The target was a YdhG-like domain-containing protein with this sequence: MPRTVIDDYLDTVAPVPRATLEKLRQDLHSLLPGVEECISYGLPAFRHDGVVLAAFAAGKQFCSYYPMSGSVLSRIPEAERFEQTKGSLHFDHDRPLPKALVKKMVNERRRIELEKRAKRVKK

The starting binder was a nanobody (VHH) with this sequence: QVQLQESGGGLVQAGGSLRLSCAASGSTSDIEIMDWDRQAPGKQRELVATIFKDGNIRYADSVKGRFTISRDNAKNTVYLQMNSLKPEDTAVYYCNAVTFDDDDDLEQYWGQGTQVTVSS

This is the structural model for those sequences.
Amino acid sequence: MPRTVIDDYLDTVAPVPRATLEKLRQDLHSLLPGVEECISYGLPAFRHDGVVLAAFAAGKQFCSYYPMSGSVLSRIPEAERFEQTKGSLHFDHDRPLPKALVKKMVNERRRIELEKRAKRVKK
Amino acid sequence: QVQLQESGGGLVQAGGSLRLSCAASGSTSDIEIMDWDRQAPGKQRELVATIFKDGNIRYADSVKGRFTISRDNAKNTVYLQMNSLKPEDTAVYYCNAVTFDDDDDLEQYWGQGTQVTVSS
């Protein structure tokens, strides 16, 4: 796979959070065949069918997953165990997110986008 | 609705420093991202620095080590400390906020911009 903007980002990240985010990156590719790596709102991000579905970052104290909608995390009970804002889910530098949780977050984000597209068609 | 007001721009000699401020008002509790962008004459707007609600920070390569973004949550204000300024830093600097609208979609708000001019 050619080098992307996410490789450039990960080269700047310390080894432990880098490995954790690399696992998340691999899971996103597994869950979203053909997903495109990009930069969105200054974040390494993942675009599928023209829609940015996920982004992540390593911060000084923790890693963050960004579901790219304010409605995702509140609809996933399994996310309640993690520190979060409305738009970010926080996880330890050395504790990758479970793939099953990533799947739920991605699927909920996609469902919200499909719902919005259906509303635009009716108008 | 979010309103953004930039301040702190001006004329400075190369090698000097400026501190920009961006005060946010209105529905600020849903702001997830605040950033500084800049646009020089005849060039595209470019991202300079970003600070996230969760504390993550990013910088453009051209400003790393010279600029520092920070925020004061009590004042809903984001700062850009610009040190070792160069003539190529001359631009209009815009504050930007990314928040959630009533449908929880991301929405951007921009300030009016503040001019920074660095003389050689």
């Amino acid at each position: 796979m050619p080098r992307t903007v996410i490789d450039d980002y990960l080269d700047t990240v310390a080894p432990v959070p880098r490995a954790t985010l690399e696992k998340l990156r691999q899971d996103l590719h597994s869950l979203l065949p053909g997903v495109e790596e990009c930069i969105s709102y200054g974040l390494p991000a993942f675009r599928h069918d023209g829609v940015v579905l996920a982004a992540f970052a390593a911060g000084k104290q923790f890693c963050s997953y960004y579901p790219m909608s304010g409605s995702v995390l509140s609809r996933i009970p399994e996310a309640e165990r993690f520190e979060q804002t409305k738009g970010s889910l926080h996880f330890d530098h050395d504790r990758p997110l479970p793939k099953a949780l990533v799947k739920k977050m991605v699927n909920e984000r996609r469902r919200i986008e499909l719902e919005k597209r259906a509303k635009r068609v009716k108008k | 609705q979010v309103q953004l007001q930039e301040s702190g721009g001006g004329l400075v000699q190369a090698g000097g420093s400026l501190r920009l401020s961006c005060a946010a008002s209105g529905s600020t509790s849903d702001i997830e991202i605040m950033d500084w962008d800049r646009q020089a004459p005849g060039k595209q707007r470019e991202l300079v620095a970003t600070i996230f609600k969760d504390g993550n920070i990013r910088y453009a390569d051209s400003v790393k080590g010279r600029f520092t973004i920070s925020r004061d949550n009590a004042k809903n204000t984001v700062y850009l400390q610009m040190n070792s300024l160069k003539p190529e830093d001359t631009a209009v600097y815009y504050c930007n906020a990314v928040t959630f609208d009533d449908d929880d979609d991301l929405e951007q708000y921009w300030g009016q911009g503040t001019q920074v001019t660095v003389s050689s």

The site centred on the target's Tyr41, which was flanked by the binder's Ile33 from CDR1 and Val98, Leu106 and Gln108 from CDR3. On one side, CDR2 lay against target strands carrying Leu43, Ser64 and Tyr66. On another, CDR3 reached the target loops around Gly70 and Lys86, and Lys116 in a helix. Residues are numbered sequentially along each chain, not by an antibody scheme.

All structures and outcomes here were predicted computationally, and none was tested by experiment. Each round applied one or more substitutions to the best design so far, called the incumbent.

## Round 1: Asp35→Trp

Asp35→Trp made predicted binding essentially no different. In CDR1, the aspartate had no consistent partner, whereas the tryptophan rested against the target's Tyr41. A new aromatic contact was not enough in this setting, and the starting design remained the incumbent.

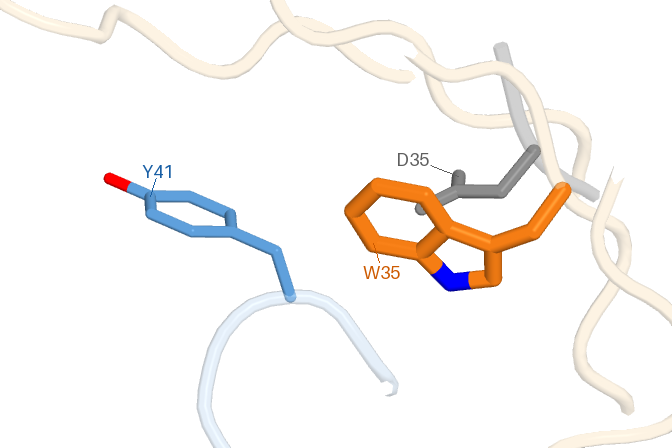
Asp35→Trp beside target Tyr41, with the old side chain gray, the new one orange and target residues blue. Dashes in these pictures mark polar contacts in a single prediction; the description keeps to bonds found in a majority of the models.

## Round 2: Thr50→Ile

The Thr50→Ile variant looked, in the prediction, like neither a better nor a worse binder than the incumbent. Both side chains at this CDR2 position only grazed the target's Tyr41. Trading a hydroxyl for more hydrocarbon built no real contact, and threonine stayed.

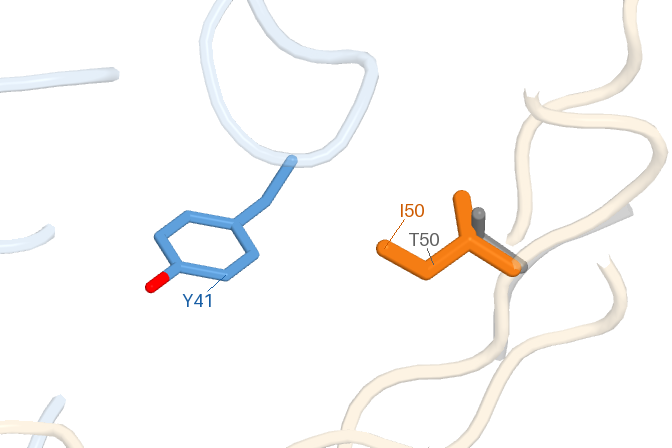
Thr50→Ile beside target Tyr41.

## Round 3: Phe100→Ile

Given Phe100→Ile, the binder was expected to bind the target far worse. The CDR3 phenylalanine had lain against the target's Ser69, Gly70, Lys86 and Gly87. A flat ring probably suits the backbone exposed at glycines better than a branched chain does. The variant could not be placed reliably on the target, so its contacts were unknown, and it was dropped.

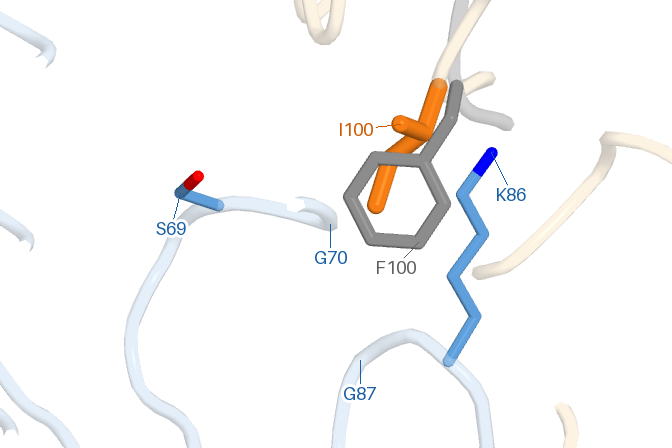
Phe100→Ile with target Ser69, Gly70, Lys86 and Gly87.

## Round 4: Phe52→Met

Phe52→Met made modelled binding stronger. This CDR2 residue touched the target's Leu43 and Tyr66 both before and after, while the binder's Asn56 gained a contact with target Ala57. Methionine is hydrophobic but slimmer and more flexible than phenylalanine, which may have let the loop settle more comfortably. The variant became the incumbent.

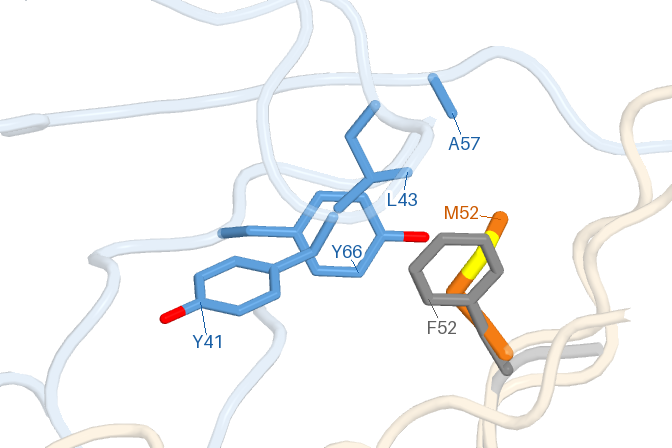
Phe52→Met with target Tyr41, Leu43, Ala57 and Tyr66.

## Round 5: Ile33→Tyr

The Ile33→Tyr variant was predicted to be a far worse binder than the incumbent. In CDR1, isoleucine had leaned on the target's Tyr41, and tyrosine reached Leu43 and Tyr66 as well. Meanwhile the binder's Asn56 lost target Ala57. The ring may have disturbed CDR2, though the contacts hardly explained so large a drop. Isoleucine stayed.

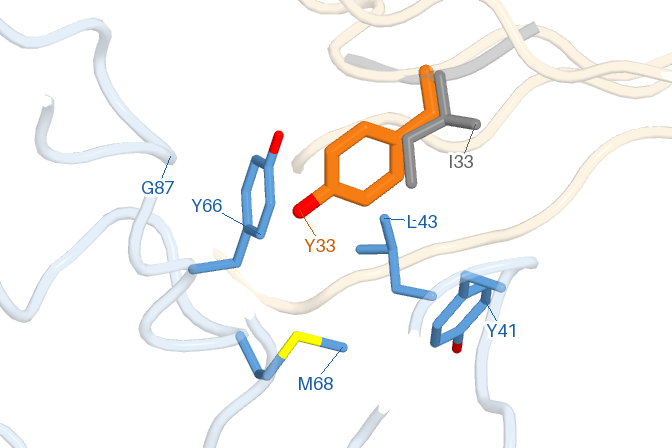
Ile33→Tyr with target Tyr41, Leu43 and Tyr66.

## Round 6: Asn56→Gln + Arg58→Phe

With Asn56→Gln + Arg58→Phe, the binder was expected to bind the target better. Both positions lie in CDR2. The longer glutamine kept hydrogen bonds to the target's Ser64 and Gly59 backbone, exchanged the bond to Tyr66 for one to the Phe62 backbone, and touched Ala58 as well as Ala57.

Arginine had met only the target's Tyr9, whereas phenylalanine also covered Leu43, Pro44 and Ala57, a nonpolar patch suited to an uncharged ring. The binder's Asp54 also gained a hydrogen bond to target His90. Both substitutions were carried forward, and neither could be credited alone.

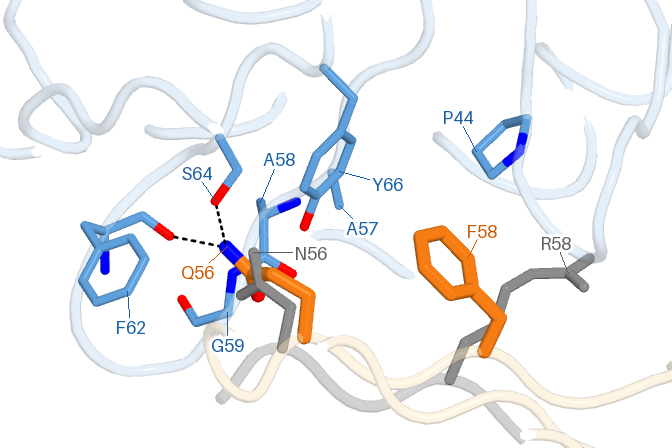
Asn56→Gln + Arg58→Phe with target Pro44, Ala57, Gly59, Phe62 and Ser64.

## Round 7: Val98→Leu

Val98→Leu made predicted binding weaker. Either residue at this CDR3 position touched the target's Tyr41, but other contacts shifted. The binder's Phe58 lost target Tyr9 and Pro44, its Phe100 exchanged target Lys86 for Met68, and its Asp104 gained target Ser69. The longer side chain may have nudged the binder out of position. Valine was retained.

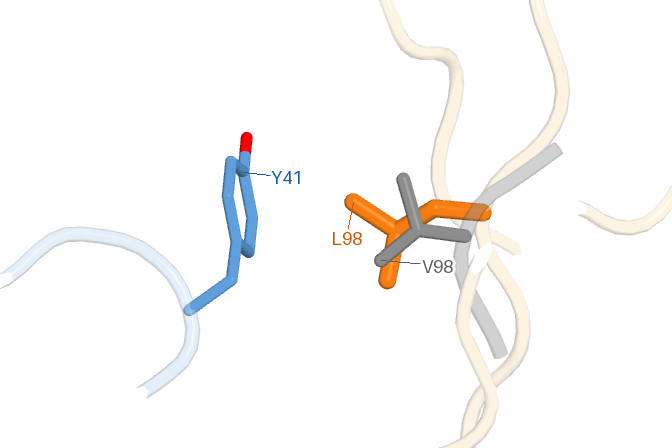
Val98→Leu beside target Tyr41.

## Round 8: Asp54→Glu

As modelled, the Asp54→Glu variant looked like a worse binder than the incumbent. Glutamate kept this CDR2 position's hydrogen bonds to the target's Ser64 and Tyr66 but lost the one to His90, and the binder's Phe58 slipped off target Pro44. The charge was unchanged, so the extra length was the likely problem. Aspartate stayed.

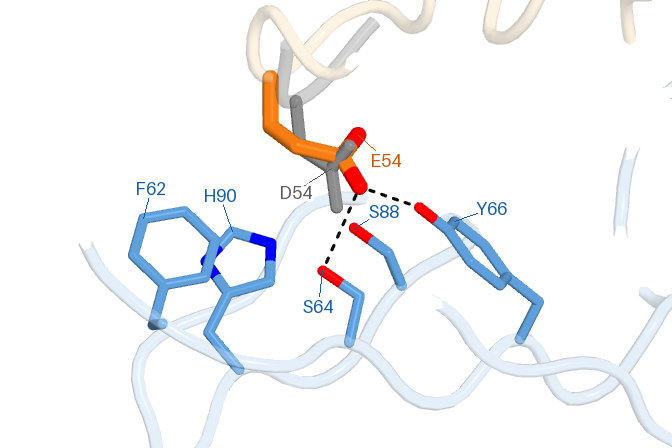
Asp54→Glu with target Phe62, Ser64, Tyr66 and His90.

## Round 9: Asp104→Tyr

Given Asp104→Tyr, the binder was predicted to bind far worse. The CDR3 aspartate had made a salt bridge with the target's Lys86, a hydrogen bond to Ser71 and a backbone-to-backbone bond with Gly70. Tyrosine kept none of these, leaving only a backbone hydrogen bond to target Lys116. A bulky neutral ring apparently could not replace the compact carboxylate, and the incumbent stood.

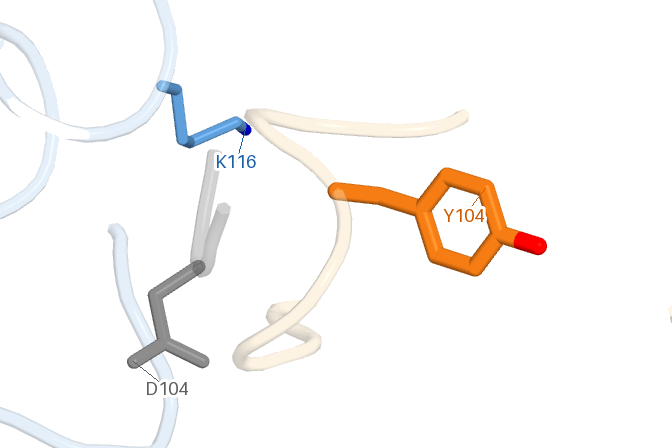
Asp104→Tyr with target Lys116, the old binder superimposed on the new pose.

## Round 10: Asp54→Tyr + Asp103→Gln

Asp54→Tyr + Asp103→Gln made computed binding much weaker. Tyrosine lay against the target's Phe62, Thr85 and His90 but lacked the aspartate's hydrogen bonds, and the binder's Gln56 lost its bonds to the target backbone. In CDR3, position 103 kept its backbone hydrogen bond to target Lys116. The contacts therefore pointed to position 54, although the pair was not separated. Neither substitution was kept.

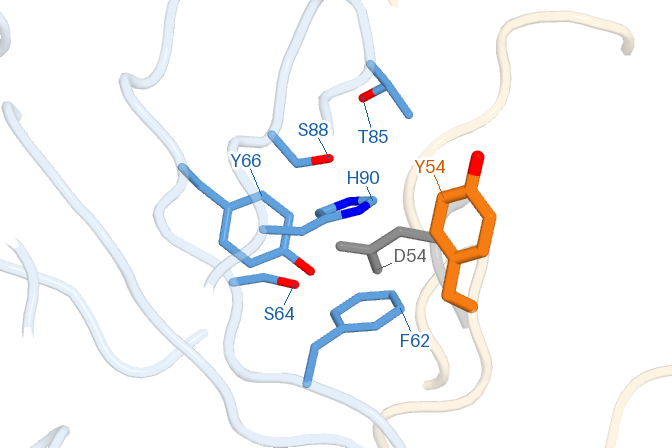
Asp54→Tyr with target Phe62, Ser64, Tyr66, Thr85 and His90.

## Round 11: Asp35→Trp

The Asp35→Trp variant now looked, by prediction, like a far better binder than the incumbent. Aspartate had only brushed the target's Tyr41, while tryptophan covered Tyr41 and Gly42. The binder's framework Leu47 gained target Ile39, although its Gln108 left target Tyr41.

The same substitution had been neutral in round 1, when it did not reach Gly42. The intervening CDR2 changes probably positioned the binder so that the broad indole could fit. Trp35 joined the incumbent.

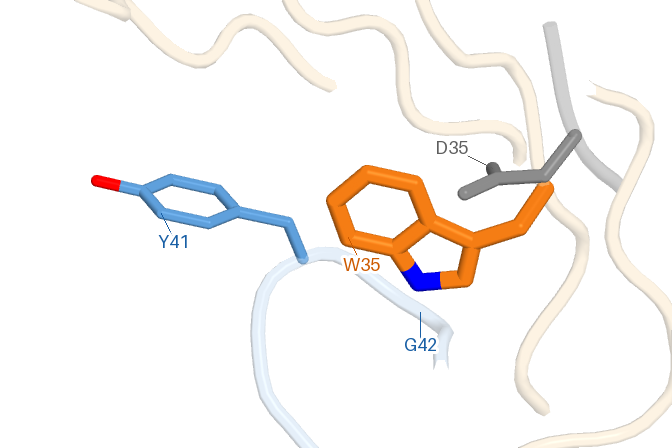
Asp35→Trp with target Tyr41 and Gly42.

## Round 12: Asp103→Ala

With Asp103→Ala, the binder was expected to bind about as before. This CDR3 residue sat at the rim, skimming the target's Ser71 as aspartate and Lys116 as alanine. Its carboxylate seemed dispensable, even though the binder's Asp104 lost some packing against target Lys86. The incumbent was unchanged.

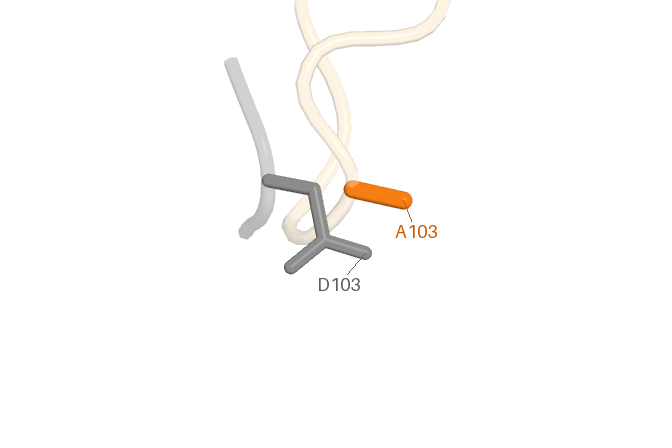
Asp103→Ala, with no target residue near enough to be drawn.

## Round 13: Ile33→Trp + Met52→Leu

Ile33→Trp + Met52→Leu left predicted binding about the same. Isoleucine by now made only glancing contact, whereas tryptophan met the target's Tyr41, Leu43 and Met68 and hydrogen-bonded to the Tyr41 backbone. Leucine kept methionine's contacts with target Leu43 and Tyr66. A large ring could thus fit at position 33 in this setting, but the substitutions may have been individually neutral or may have cancelled out. Neither was adopted.

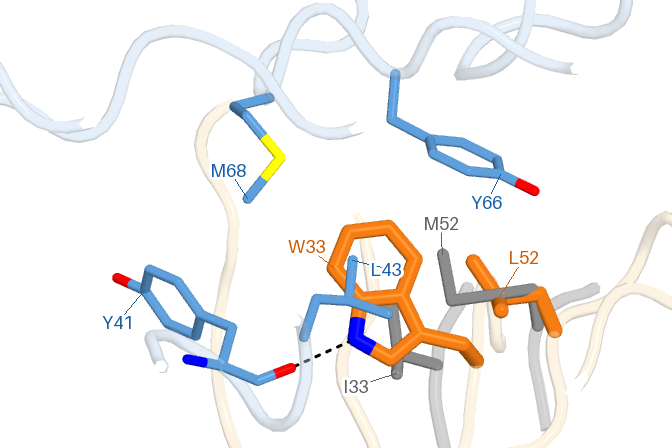
Ile33→Trp + Met52→Leu with target Tyr41, Leu43, Tyr66 and Met68.

## Round 14: Trp35→Asp + Met52→Leu

The Trp35→Asp + Met52→Leu variant was modelled as a far worse binder than the incumbent. Aspartate gave up the target's Tyr41 and Gly42, and leucine held Leu43 but not Tyr66. The binder's Leu47 and Thr50 also lost target Ile39 and Gly42, respectively. In light of round 11, removing the indole was the likelier cause, though leucine may have contributed. The pair was discarded.

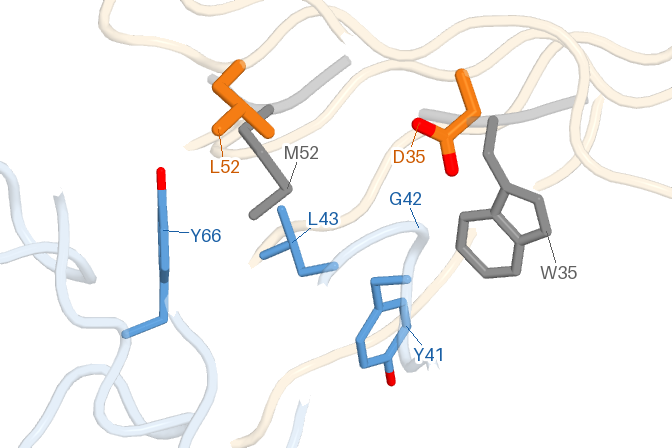
Trp35→Asp + Met52→Leu with target Tyr41, Gly42, Leu43 and Tyr66.

## Round 15: Thr50→Pro + Phe58→Leu

Given Thr50→Pro + Phe58→Leu, the binder was expected to bind much less well. In CDR2, threonine had by now formed a hydrogen bond to the target's Gly42 backbone. Proline, which has no donor, kept only the packing. Leucine touched target Tyr9 and Pro44 but missed Leu43 and Ala57. Either loss could have mattered, as could proline's constraint on the backbone, and the incumbent stood.

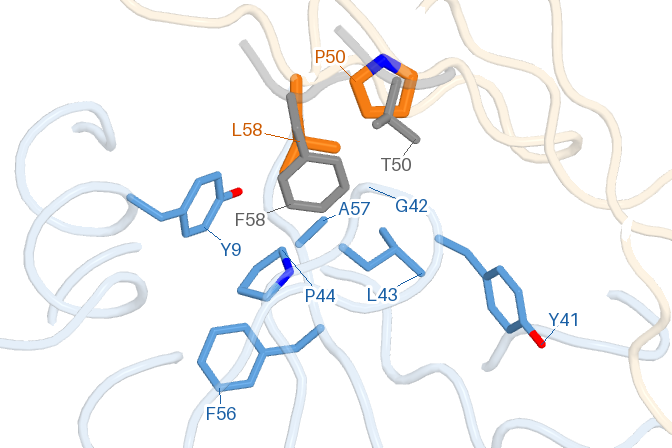
Thr50→Pro + Phe58→Leu with target Tyr9, Gly42, Leu43, Pro44 and Ala57.

## Round 16: Asp54→Thr

Asp54→Thr made predicted binding far weaker. Threonine lost the hydrogen bonds to the target's Ser64, Tyr66 and His90 and merely grazed the surface. The binder's Gln56 and Phe58 lost contacts too. Together with the glutamate and tyrosine variants, this suggested that the site favored a carboxylate at aspartate's reach. Aspartate was retained.

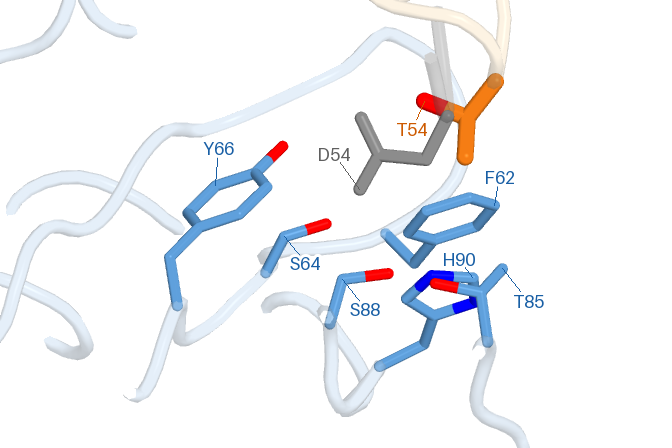
Asp54→Thr with target Phe62, Ser64, Tyr66, Thr85 and His90.

## Round 17: Gln56→Asn + Phe58→Lys

The Gln56→Asn + Phe58→Lys variant looked, as computed, like a far worse binder than the incumbent. Asparagine regained a hydrogen bond to the target's Tyr66 but lost Ala57, Ala58 and the Phe62 backbone. Lysine touched only target Tyr9, as arginine once had. This roughly undid round 6, again without separating the two positions, and the pair was dropped.

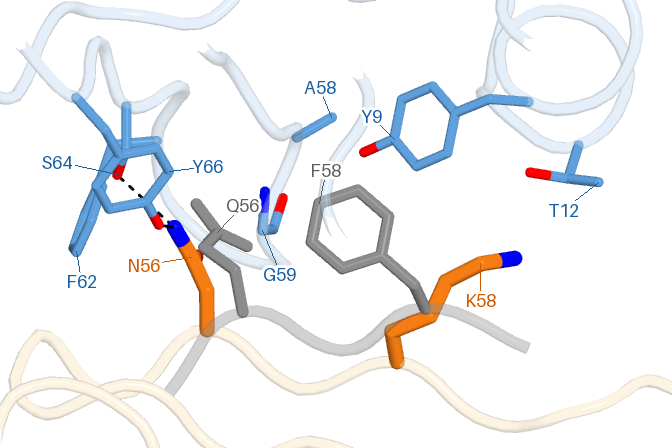
Gln56→Asn + Phe58→Lys with target Tyr9, Ala58, Gly59, Phe62, Ser64 and Tyr66.

## Round 18: Met52→Phe

With Met52→Phe, the binder was predicted to bind the target far worse. The ring still touched the target's Leu43 and Tyr66, so the visible losses lay elsewhere. The binder's Trp35 left target Gly42, its Thr50 lost the hydrogen bond there, and its Leu47 left target Ile39. The rigid ring may have held this face of the binder away, which would also fit the neutral result of round 1. Methionine stayed.

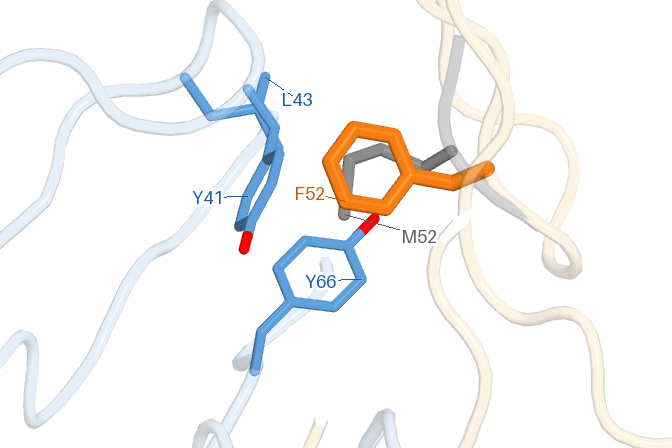
Met52→Phe with target Tyr41, Leu43 and Tyr66.

## The final design

The best design came from round 11 and carried Asp35→Trp + Phe52→Met + Asn56→Gln + Arg58→Phe. It was predicted to bind far better than the start, with a confidently modelled interface.

Its sequence was: QVQLQESGGGLVQAGGSLRLSCAASGSTSDIEIMWWDRQAPGKQRELVATIMKDGQIFYADSVKGRFTISRDNAKNTVYLQMNSLKPEDTAVYYCNAVTFDDDDDLEQYWGQGTQVTVSS

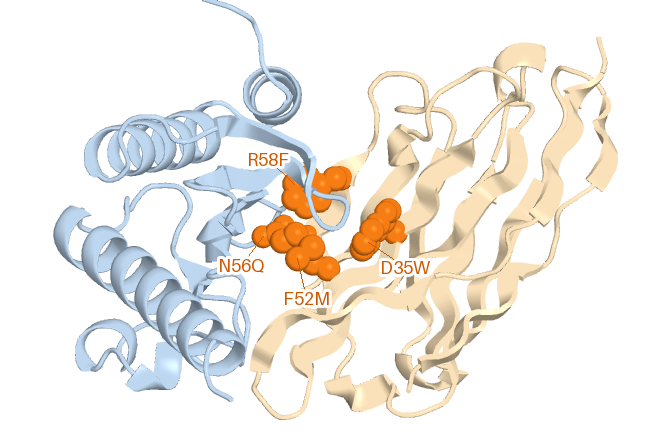
The whole final complex, with the target pale blue, the binder pale orange and side chains that differ from the start as orange spheres.

## What this target wanted

The predictions favored close nonpolar packing along the target's stretch from Ile39 to Pro44. On the binder, that meant a broad tryptophan at 35, a flexible methionine at 52 and an aromatic ring at 58, supported by Leu47, a hydrogen-bonding Thr50 and a compact Val98. Tryptophan at 35 helped only after CDR2 had changed.

Beside that patch, they favored precise polar contacts: aspartate at binder position 54 for the target's Ser64, Tyr66 and His90, and glutamine at 56, tested alongside Phe58, for the nearby target backbone. In CDR3, they favored a flat ring at 100 and a small acid at 104 against the target's Gly70 and Lys86 loops, while binder position 103 tolerated alanine.

The predictions argued against replacing the binder's Asp54, Phe100 or Asp104, and against phenylalanine at 52, leucine at 98 and, in the setting tried, tyrosine at 33. Proline at 50 and leucine or lysine at 58 also fared badly, though only tested within pairs. Extra contacts alone were a poor guide, since the favored side chains also left the main CDR2 and CDR3 contacts in place.